# Designing a minibinder against a response regulatory domain

The target was a response regulatory domain-containing protein from Pseudomonadota.

Target sequence: MYKYTLLYIEDNQANLELVQALLERRDDVSLLSAADGNQGLRLARAHGPDVILLDINLPDMNGMDLMRTLRADPATVHIPVMALSSNAFPRQIEKGSEAGFSRYMTKPFGFAEFTDALDALLRQAAQHRAATPAPGGALS

Starting binder sequence: PIEISDIDFKSDDPESVKKAIELLKRAKEEGDEELLKKVIREVREKGSPFIRERIYEVLVYLFL

Predicted starting complex, target first:
């Protein structure tokens, strides 16, 4: 069975455990987690996750700056990223789009809304994977 | 006040869901992260399908 790798960048331990519990109900996603932005960037480069779930409020950096760093690096520029944010002001949502988030989720949100957004993010990753064939493949 | 030990996480009883929700609302109001983690762990480790379905929904809305 095929699995996507999701990197969750979140400093709140209870939220990390909650997302772990939610994802273990699924057969299609495995979880990597990072407790701060610097660790998140390191894991994104080292493991090449298929998607990233990012809490905007991190202890060591602004999540918007993390996103800009991901988009400036060829190793991570393609990864779909969903932001989780307490800030629902239209200007902050606009800044999220300008920074390149695939989805900008404003709290509070429901379980169905979260699941639908995650599924959409995974579909985006699947489309990229289909458009980027494995190296050294046979000519067709 | 409801304690985590008052909750039968293996139950199909809606009363167990009510108790868990009251506890989680208290955890949110008081900022009690340790209680929140304990509830998450109990639901994950012991939760019936009935309990998990209903309590994960509440956890996402209140905390995630």
């Amino acid at each position: 069975m095929y699995k996507y790798t999701l990197l969750y960048i979140e400093d709140n331990q209870a939220n990390l455990e909650l997302v772990q519990a939610l994802l273990e109900r699924r057969d299609d996603v495995s979880l990597l987690s990072a407790a701060d932005g610097n660790q998140g960037l390191r894991l994104a480069r080292a493991h090449g996750p298929d998607v990233i779930l990012l809490d905007i409020n991190l202890p060591d950096m602004n999540g918007m700056d993390l996103m800009r760093t991901l988009r400036a690096d060829p190793a991570t520029v393609h990864i779909p990223v969903m932001a989780l944010s307490s800030n629902a002001f239209p200007r902050q949502i606009e800044k999220g789009s300008e920074a390149g988030f695939s989805r900008y989720m404003t709290k509070p949100f429901g379980f169905a809304e979260f699941t639908d957004a995650l599924d959409a993010l995974l579909r985006q990753a699947a489309q990229h994977r289909a458009a980027t064939p494995a190296p050294g493949g046979a000519l067709s | 006040p409801i304690e985590i030990s008052d909750i039968d996480f293996k139950s199909d009883d809606p009363e167990s869901v009510k108790k868990a929700i009251e506890l989680l609302k208290r955890a949110k109001e008081e900022g009690d992260e340790e209680l929140l983690k304990k509830v998450i762990r109990e639901v994950r480790e012991k939760g019936s399908p009935f309990i998990r379905e209903r309590i994960y929904e509440v956890l996402v809305y209140l905390f995630l």

All structures and binding effects described here were computed, and only experiments could confirm them.

## Helix 3 and the target's hydrophobic surface

The first variant, E33R with Y56W, was predicted to be highly detrimental to binding relative to the starting design. In helix 3, binder Tyr56 had rested against target Ala21, Leu22 and Arg25; tryptophan gained target Leu18 but lost Arg25. In helix 2, binder Glu33 had grazed target Asn12, Gln13 and Ala14, whereas arginine lay against Asn12 alone. Binder Arg44 also lost target Glu24. The bulkier ring may have fitted poorly, although neither mutation was tested alone.

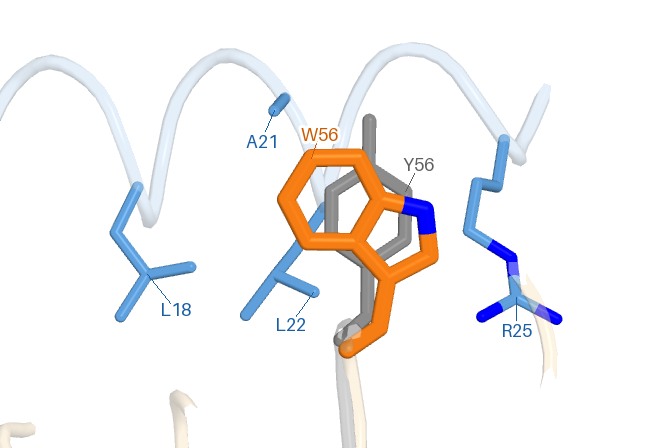
Y56W beside target Leu18, Ala21, Leu22 and Arg25, with the old side chain in gray, the new one in orange and the target's residues in blue. In every panel, a dashed line is a polar contact in that particular model; the text follows the consensus of the predictions, so the two can differ.

Y56F with F63V pushed predicted binding downward. Binder Phe56 kept the tyrosine's partners and added target Leu18. Near the end of helix 3, binder Phe63 had only brushed target Asn15, while valine met target Ala14, Asn15 and Leu18. Elsewhere, binder Glu33 gained a hydrogen bond to target Asn12, and binder Leu36 lost target Ala14. These contacts did not readily explain the decline.

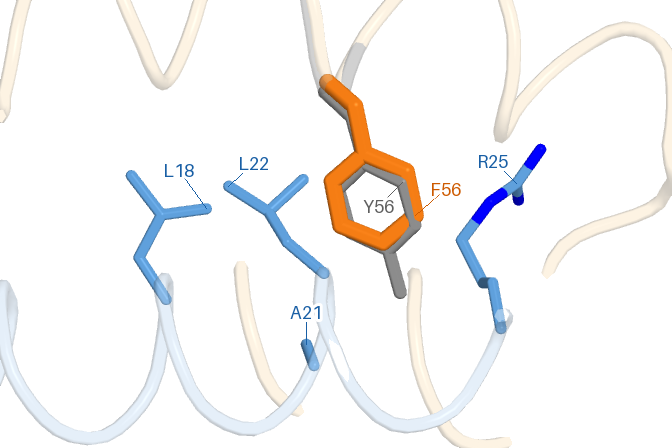
Y56F with target Leu18, Ala21, Leu22 and Arg25.

Calculations indicated that L59V with L64M strongly disfavored complex formation. Binder Leu59 had leaned on target Leu18. Binder Leu64, the last residue of the chain, had nestled among target Asn15, Val19, Phe109 and Phe114, with a backbone hydrogen bond to target Lys107. The variant could not be placed reliably on the target, so its contacts were unknown. Both replacements were hydrophobic, suggesting that shape mattered at one or both sites.

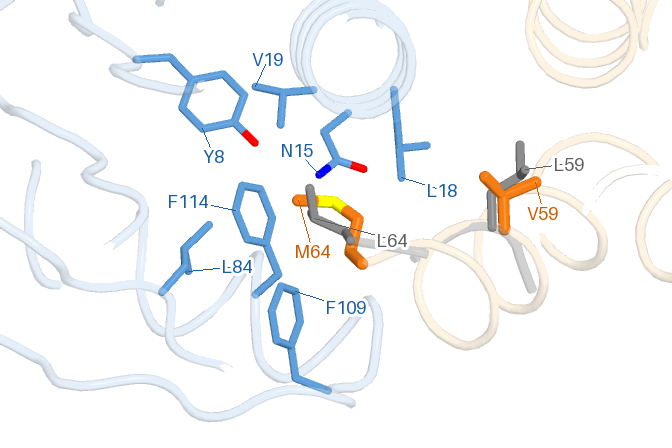
L59V and L64M with target residues including Leu18, Val19, Phe109 and Phe114.

## Helix 2 and the ends of the interface

The binder bearing K37R and V43T was expected to engage the target about as tightly as the starting design, which remained the best so far. Like the lysine, binder Arg37 lay against target Gln13, Ala14 and Glu17, and it added a salt bridge to Glu17. Binder position 43 made no lasting target contact with either side chain. The bridge may have been worth little, or threonine may have offset it.

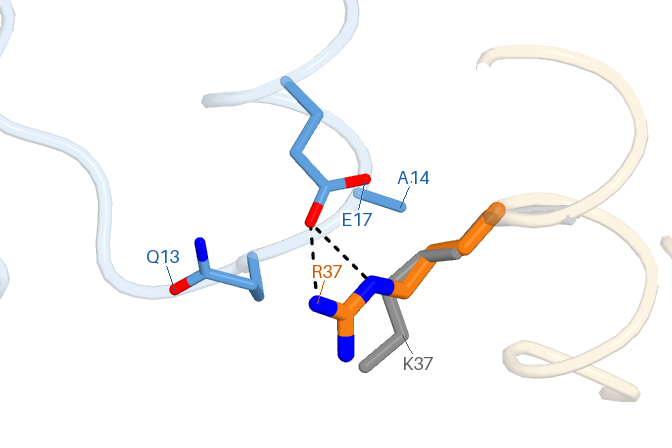
K37R with target Gln13, Ala14 and Glu17.

The R41H and L64K changes seemed, in the model, to hurt badly, and no trustworthy binding arrangement emerged. Binder Arg41 had formed a salt bridge with target Glu17, which a shorter, mostly uncharged histidine would hardly reproduce. Lysine at binder position 64 would bring a charge to the target's hydrophobic pocket, a plausible cost because burying a charge strips away its water.

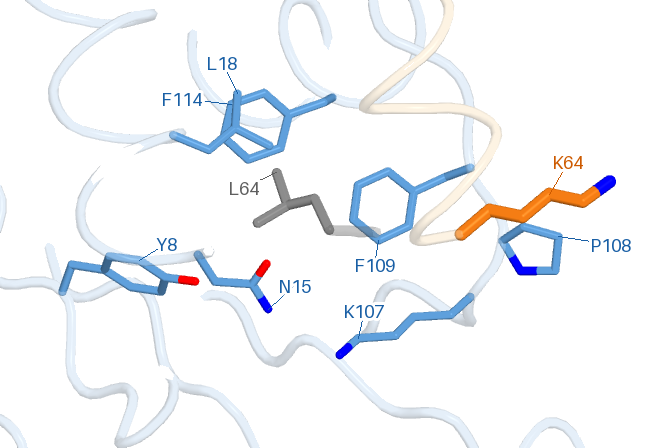
L64K, laid onto the earlier design's pose, with target residues including Asn15, Lys107, Phe109 and Phe114.

When the binder carried E22A and Y61E, its predicted affinity fell. Binder position 22, in helix 1, had no persistent target contact before or after. Binder Tyr61 had lain against Pro108 in a target loop, whereas glutamate only skimmed target Pro108 and Phe109. Aromatic rings pair well with proline, so losing that pairing was the likelier cause.

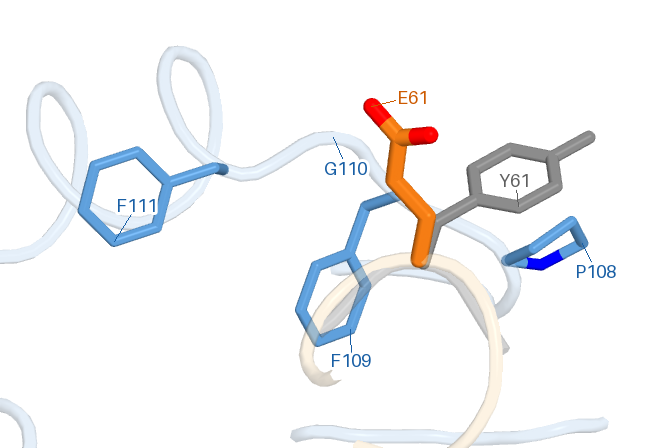
Y61E with target Pro108, Phe109, Gly110 and Phe111.

E33D with L36D was likely detrimental to binding, relative to the best design so far. Binder Asp33 still brushed target Asn12 and Ala14 but no longer Gln13. Binder Asp36 sat against target Ala14, as leucine had. A carboxylate is a poor partner for alanine's methyl group, so the contact may have survived while losing its value.

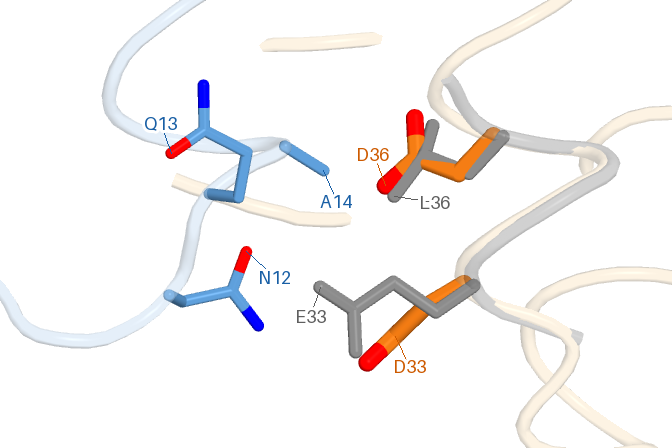
E33D and L36D with target Asn12, Gln13 and Ala14.

## The polar rim around target Glu17 and Arg25

K37R with R52K pushed predicted binding upward, and this variant became the best design so far. Binder Arg37 again formed the salt bridge to target Glu17 that lysine had lacked, while staying against target Gln13 and Ala14. In helix 3, binder Arg52 had made no stable target contact, and lysine just reached target Arg25. Since K37R had been neutral alongside V43T, the gain could have come from R52K or from the combination.

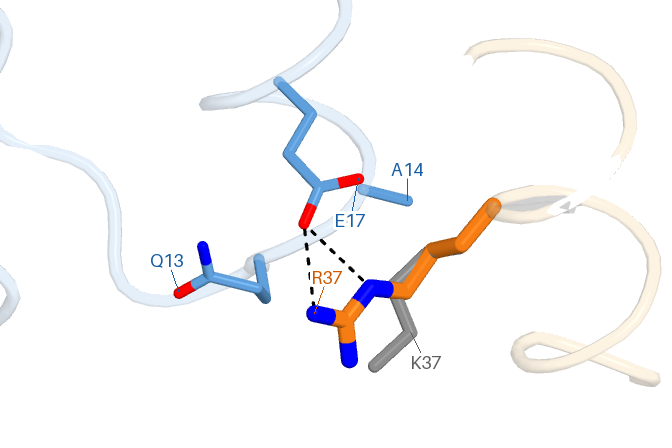
K37R with target Gln13, Ala14 and Glu17.

Calculations indicated that adding E33Q and P49E favored complex formation. In the preceding design's model, binder Glu33 had touched target Ala14 and hydrogen-bonded to its backbone; glutamine bonded to target Asn12 instead. In helix 3, binder Pro49 had no regular target partner, but glutamate formed a salt bridge with target Arg25. Either new interaction could have helped. This variant became the best design so far, carrying all four mutations forward.

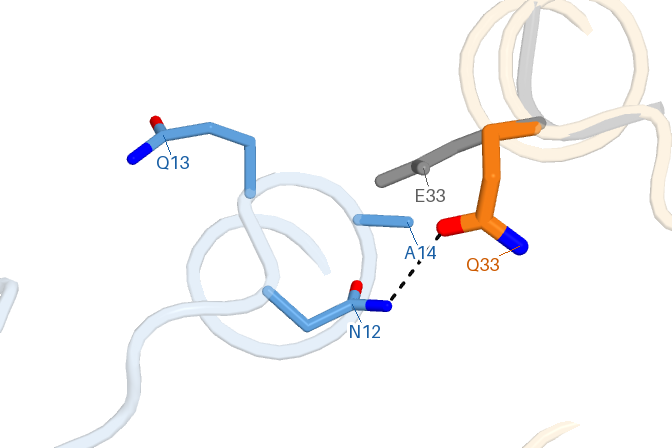
E33Q with target Asn12, Gln13 and Ala14.

The binder bearing R37Y and Y56R was expected to engage the target far less tightly than the best design so far, and its position on the target was uncertain. Tyrosine could not replace the salt bridge from binder Arg37 to target Glu17. Arginine at binder position 56 would put a positive charge where a ring had covered target Ala21 and Leu22, next to the positive target Arg25. Both were plausible liabilities.

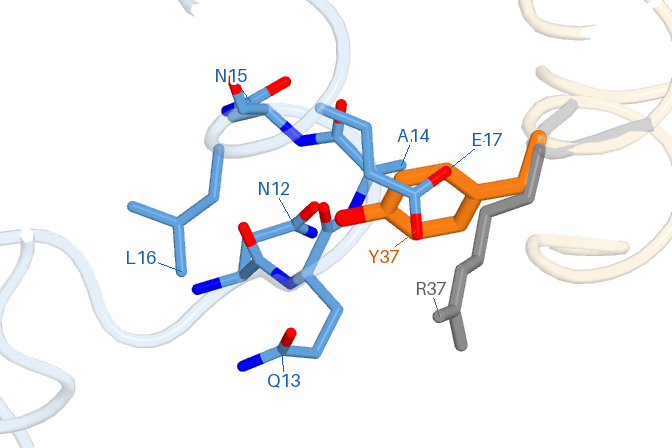
R37Y, laid onto the earlier design's pose, with target residues including Gln13, Ala14 and Glu17.

The R41W and E53D changes seemed to do little to predicted binding and were not kept. Binder Trp41 gave up the arginine's salt bridge to target Glu17 and found no other partner. Binder Asp53 formed a bridge to target Arg25, which glutamate had only grazed, and binder Lys52 no longer had its charge close to that arginine. Gains and losses may have cancelled; in any case, the bridge from binder position 41 appeared dispensable here.

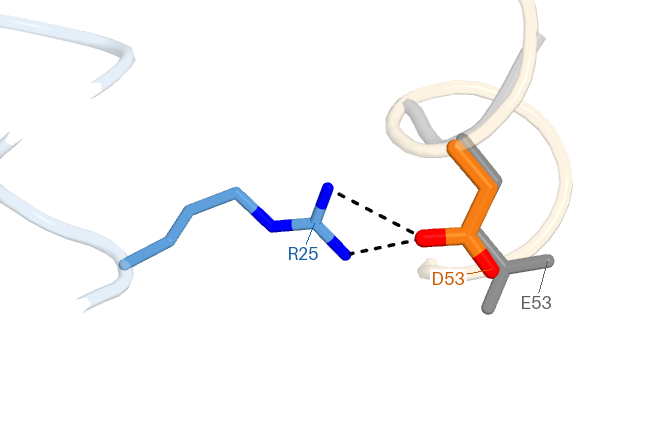
E53D with target Arg25.

With R44I and Y56W, the binder's predicted affinity fell sharply. Binder Arg44, in helix 2, had stretched across target Gln20, Ala21 and Glu24 and formed a salt bridge with Glu24; isoleucine kept only Ala21. Binder Trp56 retained the tyrosine's partners and added target Leu18 and Phe111. Binder Glu57 gained contact with target Gly110 and a hydrogen bond to the backbone of target Phe111, but binder Ile40 lost target Glu17, and binder Glu49 lost its bridge to target Arg25. The added packing apparently did not make up for the lost bridges.

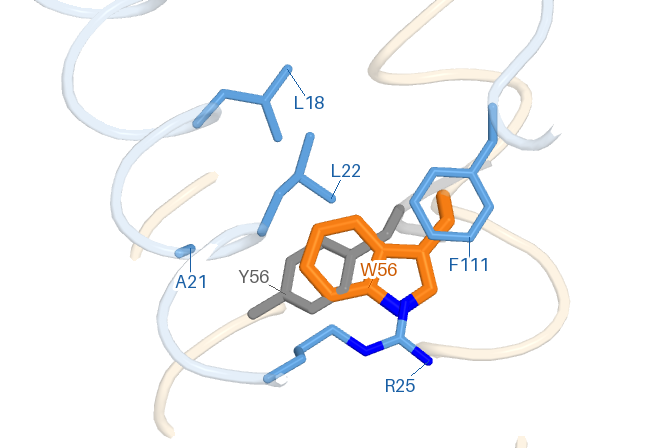
Y56W with target Leu18, Ala21, Leu22, Arg25 and Phe111.

## The binder's C-terminus and the flanking charges

E49A with L64F was likely to be highly detrimental to binding, relative to the best design so far. Binder Ala49 lost the salt bridge to target Arg25. Binder Phe64 kept all the leucine's contacts and also reached target Tyr8 and Leu84, while neighboring binder Phe63 lost its backbone hydrogen bond to target Asn15. The larger ring may have displaced the end of the chain, though the missing bridge could also have contributed.

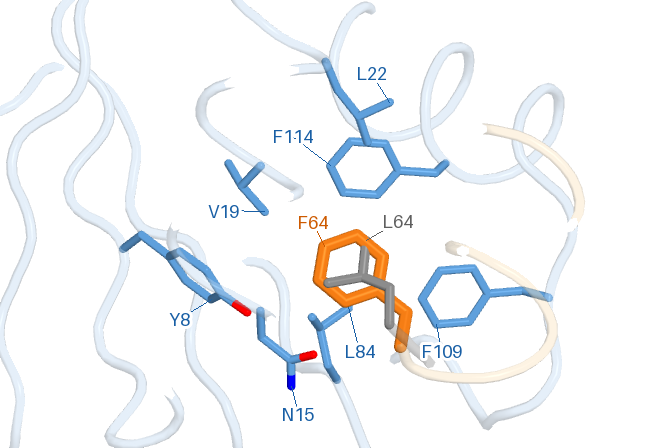
L64F with target residues including Tyr8, Val19, Leu84, Phe109 and Phe114.

E57D with L64E pushed predicted binding steeply downward and left no dependable model of the complex. Binder Glu57 had rested on target Phe111, which the shorter aspartate might not reach. Binder Glu64 would place a charged side chain among target Val19, Phe109 and Phe114. All four variants that replaced binder Leu64 had now fared much worse, pointing to a demanding pocket, although each carried a second mutation.

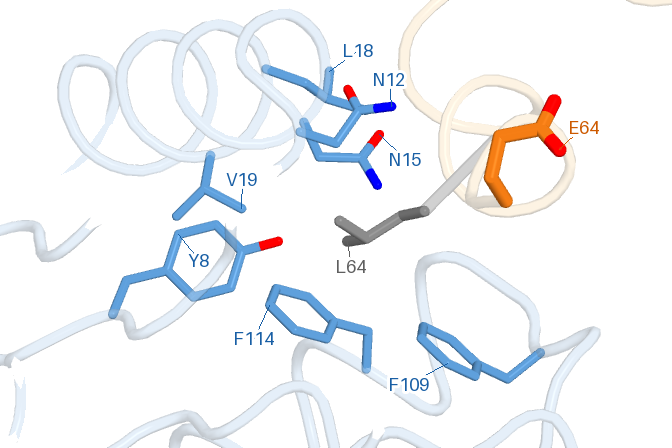
L64E, laid onto the earlier design's pose, with target residues including Asn15, Val19, Phe109 and Phe114.

Calculations indicated that R37K with R44I strongly disfavored complex formation. Binder Lys37 touched target Gln13 and Ala14 but lacked the arginine's bridge to target Glu17. Binder Ile44 again kept only target Ala21, losing Gln20 and the bridge to Glu24. Helix 2 thus gave up salt bridges to two of the target's acidic residues, a likely reason for the decline.

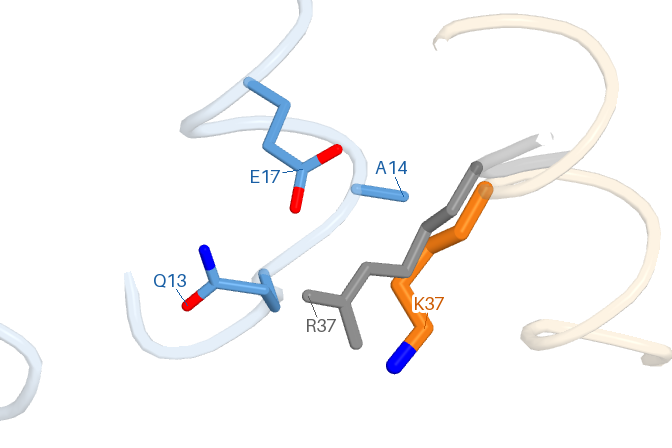
R37K with target Gln13, Ala14 and Glu17.

## The face of helix 3, from target Arg25 to Phe111

The binder bearing V60M and Y61K was expected to engage the target less tightly than the best design so far. Binder Val60 had sat against target Phe109 and Phe111; methionine added target Leu22, Gly110 and Phe114. Binder Lys61 met target Gly110 in place of Pro108. Binder Glu57 traded packing on target Phe111 for a hydrogen bond to its backbone, binder Phe63 lost its bond to target Asn15, and binder Leu64 lost target Phe114. Methionine may have crowded its neighbors, and the ring against target Pro108 was again missing.

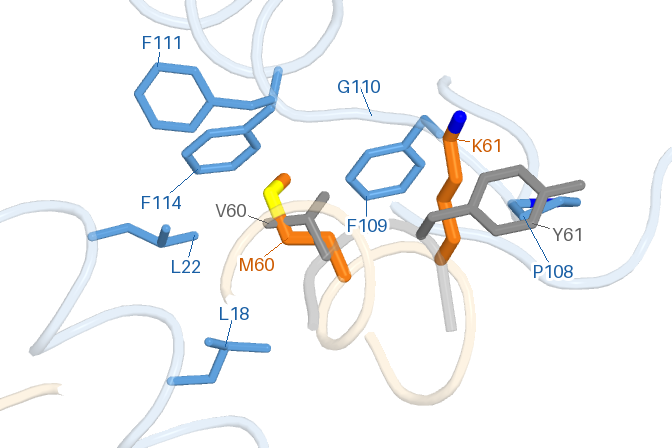
V60M and Y61K with target residues including Leu22, Pro108, Phe109, Phe111 and Phe114.

The P14L and L59M changes seemed to do essentially nothing to computed binding and were not carried forward. Binder position 14, in helix 1, formed no lasting target contact either way. Binder Met59 lay against target Leu18 as leucine had, suggesting that a flexible hydrophobic side chain of similar size could serve there.

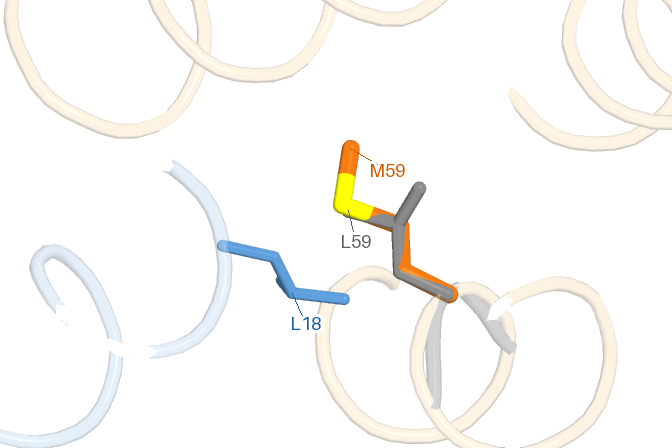
L59M with target Leu18.

When the binder carried K52Q and L59W, its predicted affinity fell markedly. Binder Gln52 replaced the lysine's like-charge contact with target Arg25 by a hydrogen bond, and binder Glu53 gained a salt bridge to that arginine; both looked favorable. Binder Trp59 still touched target Leu18, but binder Phe63 lost its backbone bond to target Asn15. Tryptophan was therefore the likelier cause, perhaps being too bulky for a site that had tolerated methionine.

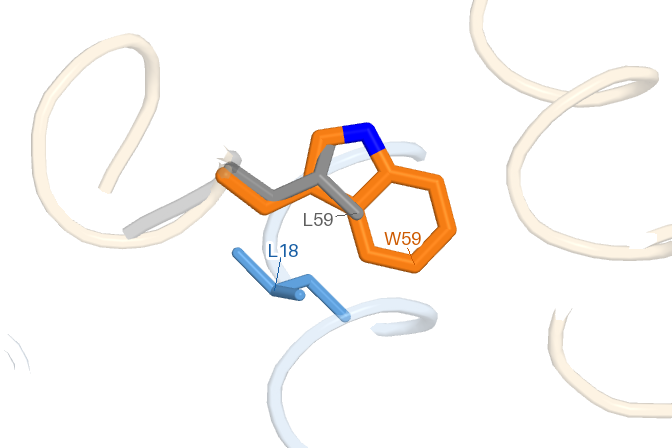
L59W with target Leu18.

K52R with E57Y was likely detrimental to binding, relative to the best design so far. Binder Arg52 kept a positive charge near target Arg25 but lost the lysine's packing against it. Binder Tyr57 rested on target Phe111, as glutamate had. The result was consistent with a preference for lysine over arginine at binder position 52, but the contacts did not settle the cause.

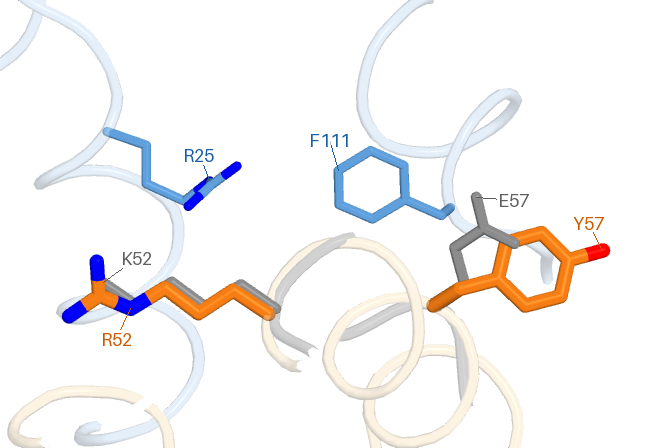
K52R and E57Y with target Arg25 and Phe111.

## The resulting design and the target's preferences

The best design overall carried E33Q, K37R, P49E and R52K. It was predicted to bind far better than the starting design, and its interface was modelled with confidence.

Final binder sequence: PIEISDIDFKSDDPESVKKAIELLKRAKEEGDQELLRKVIREVREKGSEFIKERIYEVLVYLFL

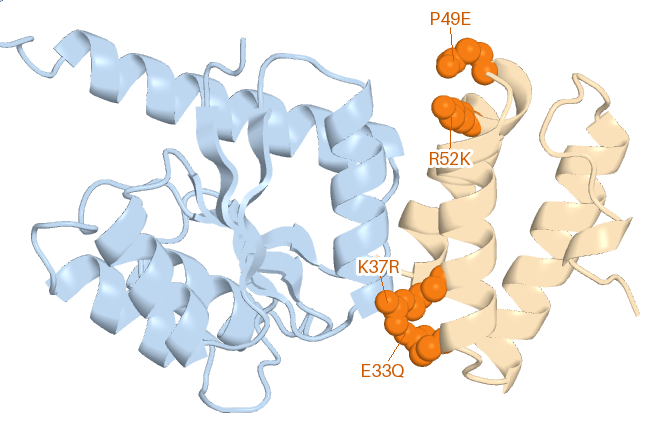
The whole final complex, with the target in pale blue, the binder in pale orange and the side chains that differ from the start as orange spheres.

Because mutations came in pairs, preferences at single positions remained inferences. In the hydrophobic center, the predictions favored keeping binder Leu64 among target Val19, Phe109 and Phe114, Tyr56 over target Ala21 and Leu22, Val60 against target Phe109 and Phe111, and Tyr61 on target Pro108. Target Leu18 accepted leucine or methionine at binder position 59. Binder Leu36 and Ile40 covered target Ala14, and binder Glu57 lay on target Phe111; Ile40 was never varied.

Around the rim, the predictions favored complementary polar side chains: binder Arg37 for target Glu17, Arg44 for target Glu24, Glu49 for target Arg25, and Gln33 for target Asn12. Binder Lys52 belonged to the favored combination despite its like charge near target Arg25, while binder Arg41 appeared replaceable.

The predictions argued against new charges at binder positions 36, 56, 61 and 64, against shortening binder Arg44 to isoleucine, and against extra bulk at binder positions 56, 59, 60 and 64. Larger side chains there often touched more of the target, yet none of those variants improved predicted binding.